The target is a bacterial toxin.

Target sequence: MKYKFDYPEEKNLIIKATRGVGFEEIIEAIESGKVLDDIDHFNKRRYPNQRILIVSIKNKVYAVPYVIDKVRKVRFLKTIYPNRNLKKKYLKI

Starting minibinder sequence: SKRRRIIKKKIELKKLKKKLKKVENQVKKEGKSSPAIEQLKINLNFAIYEAEDEIIDLLKELKQ

Here is the predicted structure of the unmutated complex.
């Protein structure tokens, strides 16, 4: 039921440098109840076992693909997709 | 090869960024949008970061 989070450490550094957001901020937002949705991955053919958390941080919306790792009992966050075009869908006008 | 896949993906990434900017500029110029255009922008943005991620992952594999 309650799985802890894990994520790729080296990729986190690259994402921070290029996208201005890190997994630490995402996890804090999730734990603070800032999850707007939890959906099937939009590319089911390529990522049939991935889901996406839609997370709000301040005035920004992020899509966060993840998998459930049952062996380690974690939700493994794969990446962070900033998507400025999702604000209208999830945060209203 | 991984190197060729990176080159192909970088070309794809550039095309996607150009298309998104073109769609965004058209909406700005016309001052209006539609549900189909808004969904297109969402989808293009996802495709851009998905392509960028694939490049990151491939580069990591080359690095050893």
């Amino acid at each position: 039921m309650k799985y802890k989070f894990d994520y790729p450490e080296e990729k986190n550094l690259i994402i921070k440098a290029t996208r201005g957001v890190g997994f630490e901020e995402i996890i804090e937002a999730i734990e603070s109840g800032k999850v707007l949705d939890d959906i099937d991955h939009f590319n089911k053919r390529r990522y049939p076992n991935q889901r996406i958390l839609i997370v709000s941080i301040k005035n920004k919306v992020y899509a966060v693909p993840y998998v459930i790792d049952k062996v380690r009992k974690v939700r493994f966050l794969k990446t962070i997709y900033p998507n400025r075009n999702l604000k209208k869908k999830y945060l209203k006008i | 090869s991984k190197r060729r896949r990176i080159i192909k993906k970088k070309i794809e990434l550039k095309k996607l960024k150009k298309k998104l900017k073109k769609v965004e500029n058209q909406v700005k110029k016309e001052g209006k949008s539609s549900p189909a255009i808004e969904q297109l922008k969402i989808n293009l943005n996802f495709a851009i970061y998905e392509a960028e991620d694939e490049i990151i992952d491939l580069l990591k594999e080359l690095k050893q």

Every structure and binding outcome here is a prediction from a computed model of the interface, not a measurement.

The first candidate carries Asp53Ala, and the modelled interface deteriorates sharply. In the starting design, Asp53 on the binder's second helix forms salt bridges with target Lys11 and Arg19 and a hydrogen bond to target Thr79. Alanine can make none of these, and the variant has no reliably modelled binding position. The carboxylate probably helps anchor the helix between these basic side chains. The starting design remains the incumbent.

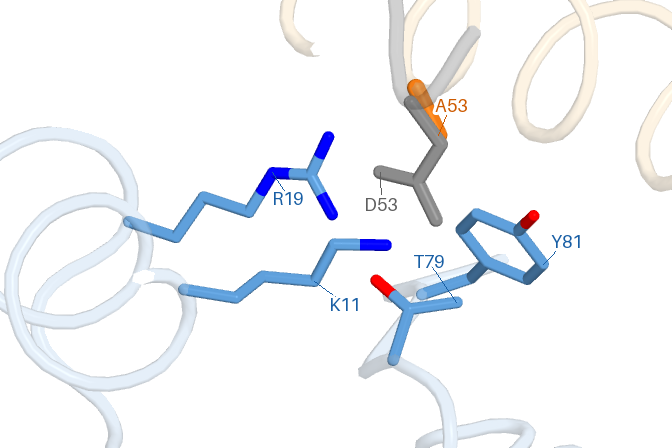
Asp53Ala beside target Lys11, Arg19, Thr79 and Tyr81, with the old side chain gray, the new one orange and target residues blue. In every panel, a dashed line is a polar contact in that particular model; the description keeps to bonds found in a majority of the models.

Phe46Ser, also on helix 2, is predicted to diminish binding. The phenyl ring rests against target Phe42, Ala63, Tyr81, Asn83 and Leu86. Serine still touches the aromatic residues and hydrogen-bonds to Asn83, but cannot reach Ala63 or Leu86. Binder Lys41 and Asn45 also lose contacts with target Asn85. New contacts from binder Ile42 and Glu50 apparently do not compensate, and the incumbent stands.

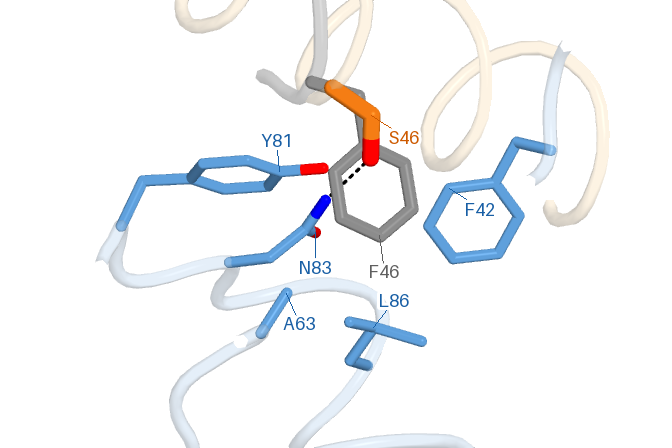
Phe46Ser among target Phe42, Ala63, Tyr81, Asn83 and Leu86.

With Glu50Asp, predicted affinity is essentially unchanged. The shorter acid on helix 2 retains the packing and hydrogen bond with target Tyr47 while giving up the bond to target Asn43, which suggests that this bond contributes little. The replacement is not adopted.

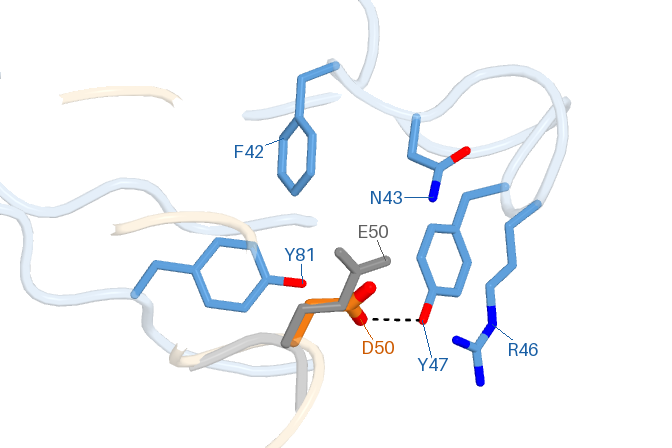
Glu50Asp near target Phe42, Asn43, Arg46, Tyr47 and Tyr81.

Next comes Asn45Glu, and the modelled interface improves. Asparagine at this helix 2 position touches target Asn83 and hydrogen-bonds to target Asn85. Glutamate preserves those contacts and adds a salt bridge with target Arg84, along with hydrogen bonds to the backbone of Arg84 and Asn85. These residues begin a target helix, where exposed backbone NH groups generally welcome a negative charge. Greater reach and charge together probably explain the gain, and this candidate becomes the incumbent.

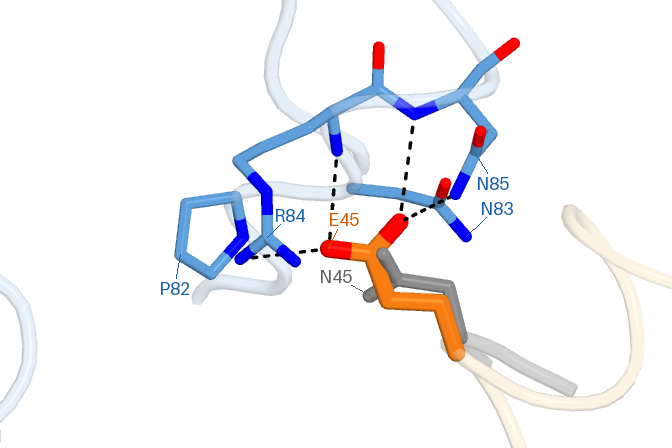
Asn45Glu alongside target Pro82, Asn83, Arg84 and Asn85.

Leu20Tyr/Glu30Ala/Phe46Ser/Lys60Leu gives a predicted gain. On binder helix 1, Tyr20 hydrogen-bonds to target Asn85, which leucine only grazes, while position 30 has no lasting contact in either form. On helix 2, Leu60 lies against target Glu10, Lys11 and Ile14, where lysine merely brushes Glu10. Leucine plausibly suits this patch, made of an isoleucine and the hydrocarbon stems of charged side chains.

Binder Ser46 gives up contact with target Ala63 but hydrogen-bonds to target Tyr81 and Asn83. Since Phe46Ser alone is a predicted loss in the starting design, it may be either offset by its companions or better accommodated here. No single replacement can take the credit, and all four pass into the new incumbent.

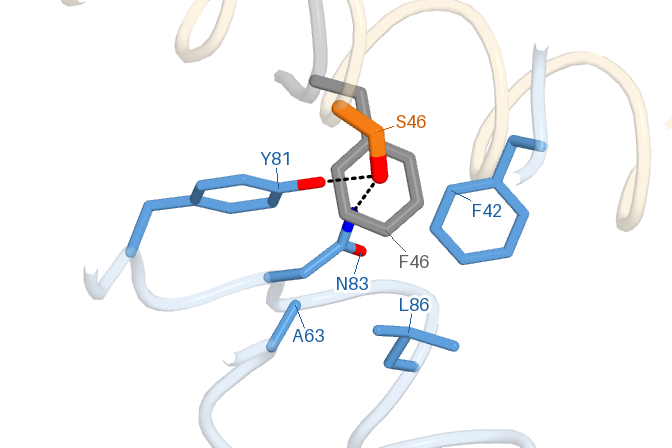
Phe46Ser with target Phe42, Ala63, Tyr81, Asn83 and Leu86 around it.

Glu45Thr is expected to hurt. Threonine still touches target Asn83 and hydrogen-bonds to target Asn85, but the salt bridge with target Arg84 and the backbone hydrogen bonds disappear. Binder Asp53 gains a salt bridge with target Lys11, evidently too little to compensate. Made alone, this replacement supports the value of a long, acidic side chain at position 45, and the incumbent keeps its glutamate.

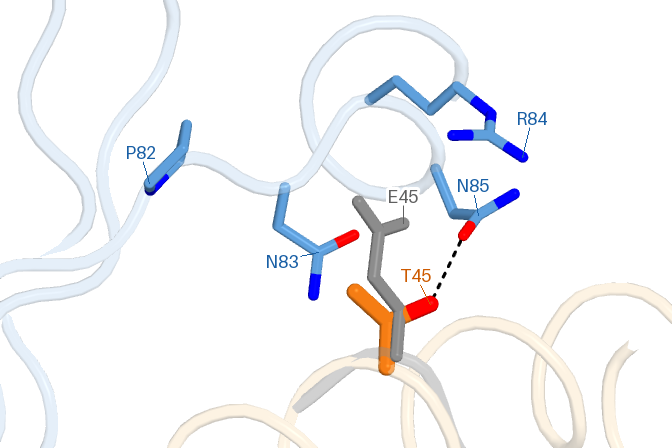
Glu45Thr next to target Pro82, Asn83, Arg84 and Asn85.

For Tyr20His/Lys41Gln/Glu45Asn/Asp53Gln, predicted affinity falls steeply. Binder His20 lacks tyrosine's hydrogen bond to target Asn85, although Gln41 on helix 2 maintains contact with that residue. Both acids become neutral amides: binder Asn45 loses the salt bridge with target Arg84 and the backbone bonds, while binder Gln53 holds on to target Thr79 but forfeits the salt bridge with target Arg19. Removing charge at both sites is a likely cause, though the effects cannot be separated. The candidate is dropped.

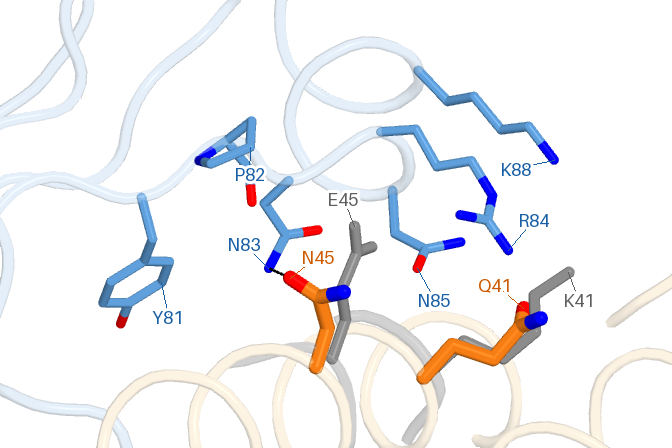
Glu45Asn and Lys41Gln near target Asn83, Arg84, Asn85 and Lys88.

Ser46Arg/Asp53Ile/Glu54Arg/Asp57Phe brings a large predicted loss. The binder adopts a different pose, with its Ile53 against target Ile52 and Leu86 and its Phe57 against target Leu86 and Lys89. The acids they replace pair with target Arg19 and Lys11, respectively. Binder Arg54 loses glutamate's hydrogen bond to target Tyr47, and binder Arg46 bonds to the backbone of target Pro82 but sits near the like charge of Arg19. Stripping acids from helix 2 while adding arginines probably spoils its match to this basic surface. The incumbent is unchanged.

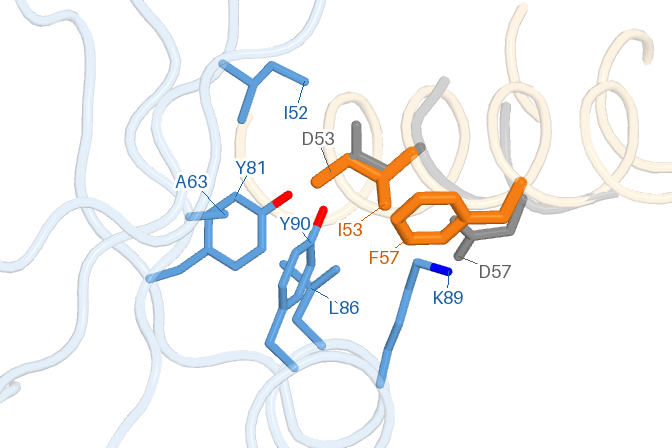
Asp53Ile and Asp57Phe near target Ile52, Leu86 and Lys89, with the old binder laid onto the new pose.

Lys19Glu/Ala30Glu/Ser34Thr/Leu59Ala leaves predicted binding about level. Binder positions 19 and 30 lie on helix 1, position 34 in the connecting loop and position 59 on helix 2. None engages the target consistently before or after, which fits the neutral outcome, and none of these replacements is carried forward.

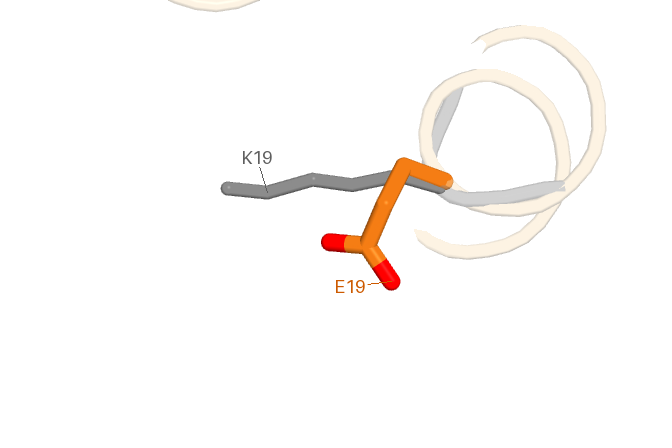
Lys19Glu, with no target residue close enough to be drawn.

With Glu24Gln/Lys41Tyr/Glu45Gln/Lys63Asn, the modelled interface deteriorates greatly. Binder Gln45 has glutamate's length without its charge, and it keeps a hydrogen bond to the backbone of target Arg84 while losing the salt bridge and the bonds to target Asn85. Binder Tyr41 touches Asn85 as lysine does, but binder Tyr20 no longer bonds there. Binder Asn63 drops the salt bridge with target Glu10, and position 24 loses only a marginal contact. Length alone seems insufficient at position 45, though the other replacements may share the blame. The incumbent stays.

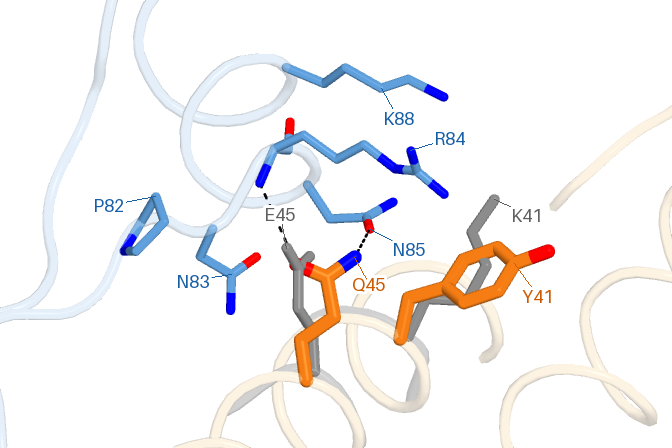
Glu45Gln and Lys41Tyr beside target Pro82, Asn83, Arg84, Asn85 and Lys88.

Asn43Leu/Glu45Ser/Asp53Thr is predicted to diminish binding. Leu43 on binder helix 2 makes fuller contact with target Phe42 than asparagine does. Binder Ser45 hydrogen-bonds to target Asn83 and Asn85, and binder Thr53 to target Arg19 and Thr79. The hydroxyls thus find polar partners, but neither can reproduce the acids' salt bridges, a cost that probably outweighs the added packing. The candidate is set aside.

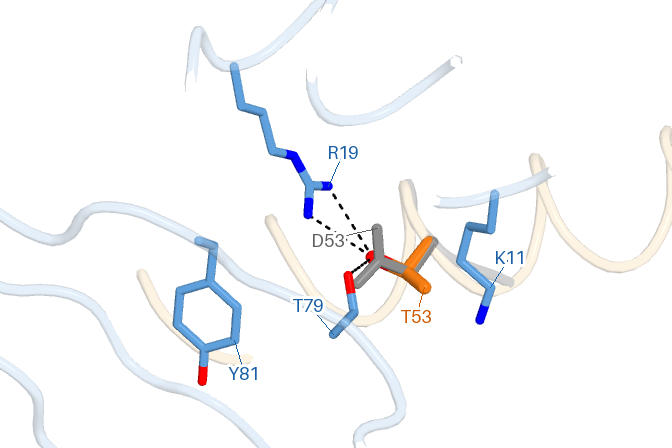
Asp53Thr among target Lys11, Arg19, Thr79 and Tyr81.

Tyr20Leu/Glu45Thr/Ser46Met/Leu60Gln is expected to hurt severely. Binder Leu20 loses the hydrogen bond to target Asn85, and binder Thr45 retains only packing against target Asn83. Binder Met46 reaches target Ala63 and Leu86 at the expense of serine's hydrogen bonds, while binder Gln60 touches target Ile14 but no longer Glu10 or Lys11. The cost appears to be spread along the interface, and none of the replacements is kept.

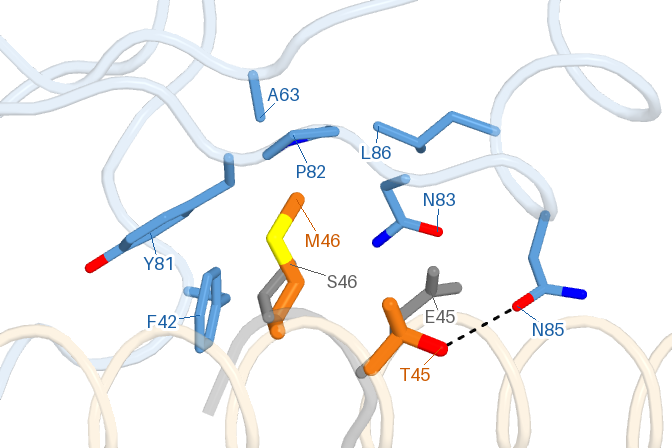
Ser46Met and Glu45Thr near target Phe42, Ala63, Tyr81, Asn83, Asn85 and Leu86.

For Lys41Leu/Glu50Leu/Lys63Ala, predicted affinity rises. Binder Leu41 preserves contact with target Asn85 and removes a positive charge close to target Lys88. Binder Leu50 exchanges hydrogen bonds to target His41 and Tyr81 for a nonpolar fit against target Tyr47 and Tyr81. Binder Ala63 gives up the salt bridge with target Glu10, which therefore seems dispensable here. Relief of repulsion and better packing against the tyrosines are both plausible contributors, but neither is isolated. The candidate takes over as the incumbent with all three replacements.

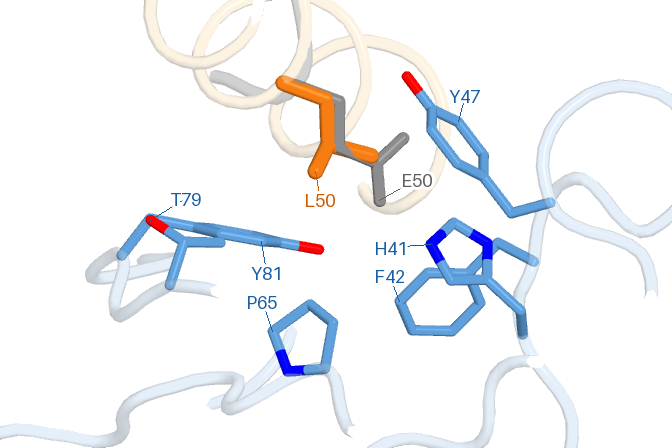
Glu50Leu beside target His41, Phe42, Tyr47, Pro65, Thr79 and Tyr81.

Glu12Asn/Glu45Thr/Glu52Asp/Ile56Met yields a predicted loss. Asn12 on binder helix 1 lacks glutamate's salt bridge with target Arg46, and binder Thr45 again loses the hold on target Arg84. The other replacements look milder: binder Asp52 still pairs with target Arg19, and binder Met56 adds target Ile15 to its contacts with Lys11 and Ile14. The outcome agrees with that of Glu45Thr alone, so the cost at position 12 is uncertain. The incumbent is retained.

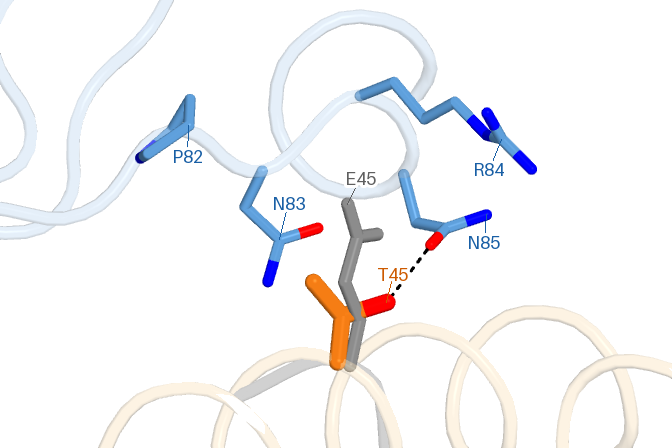
Glu45Thr with neighbouring target Pro82, Asn83, Arg84 and Asn85.

With Tyr20Leu/Leu41Ala/Ile42Leu, the modelled interface deteriorates. Binder Leu20 cannot make tyrosine's hydrogen bonds to target Arg84 and Asn85, and binder Ala41 scarcely reaches Asn85. Binder Leu42 keeps its backbone bond to target Asn83 but loses isoleucine's contacts with target Phe42 and Lys89, hinting that side-chain branching matters. Binder Glu45 also sheds some contacts. Together these changes suggest a looser fit around the start of the target helix, and the candidate is not taken up.

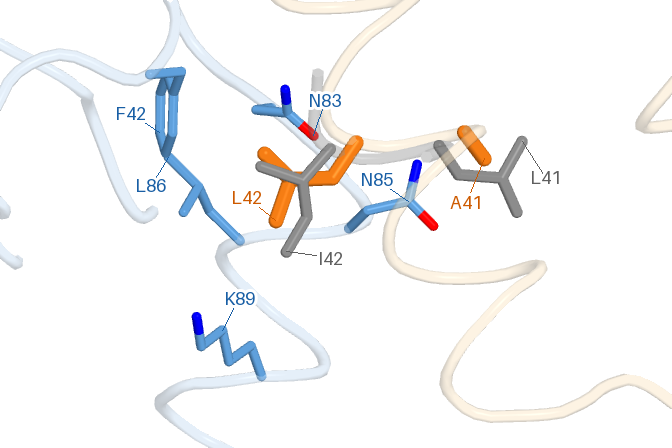
Ile42Leu and Leu41Ala near target Phe42, Asn83, Asn85, Leu86 and Lys89.

Glu12Pro/Glu24Arg/Ile42Val/Asp53Ser is predicted to diminish binding. Binder Pro12 removes the salt bridge with target Arg46 and may distort helix 1, while position 24 has no persistent contact either way. The smaller binder Val42 touches target Arg84 and Asn85, losing Phe42, Leu86, Lys89 and the backbone bond to Asn83. Binder Ser53 hydrogen-bonds to target Lys11 but cannot form a salt bridge with target Arg19. Any of these losses could contribute, and the incumbent holds.

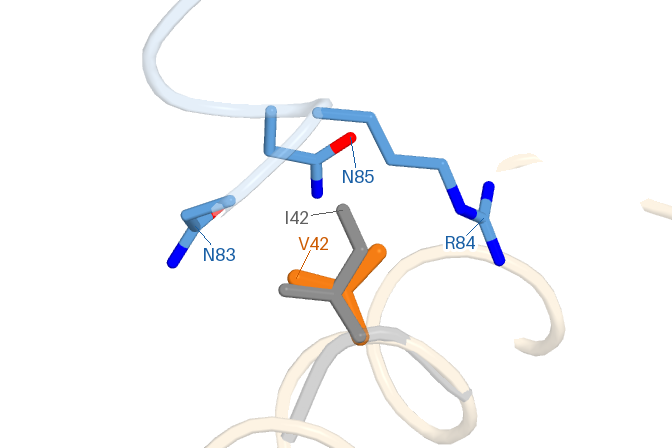
Ile42Val beside target Asn83, Arg84 and Asn85, with the old binder laid onto the new pose.

The best design overall is the incumbent established by Lys41Leu/Glu50Leu/Lys63Ala. It differs from the start by Leu20Tyr/Glu30Ala/Lys41Leu/Asn45Glu/Phe46Ser/Glu50Leu/Lys60Leu/Lys63Ala, which together give a large predicted gain and a confidently modelled interface.

Final sequence: SKRRRIIKKKIELKKLKKKYKKVENQVKKAGKSSPAIEQLLINLESAIYLAEDEIIDLLLELAQ

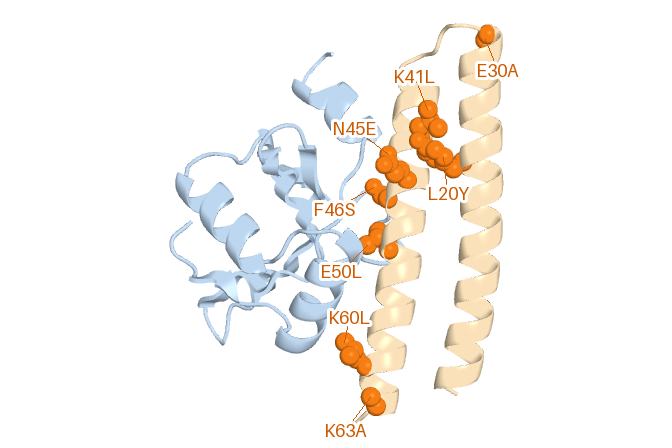
The whole final complex, with the target pale blue, the binder pale orange and side chains that differ from the start as orange spheres.

The predictions favor a binder whose second helix presents acids to the target's basic residues. The clearest evidence is for binder Glu45, which engages target Arg84 and the adjoining backbone, and binder Asp53, which engages target Arg19 and Thr79. Binder Glu12, Glu52 and Asp57 add salt bridges with target Arg46, Arg19 and Lys11, respectively, although their individual value is untested.

Around these acids, the favored design places aliphatic side chains: Leu41 and Ile42 by target Asn85, Leu50 against target Tyr47 and Tyr81, and Ile56 and Leu60 over target Lys11 and Ile14. Binder Tyr49 rests on target Tyr81 and Pro82, and binder Tyr20 supplies hydrogen bonds from helix 1. Support for these choices comes only from modelled contacts and combined replacements. Binder Ser46 fits the final design but is unfavorable when introduced alone into the starting one. The predictions argue most strongly against neutral side chains at binder positions 45 and 53, and more tentatively against positive charge near target Arg19 or Lys88.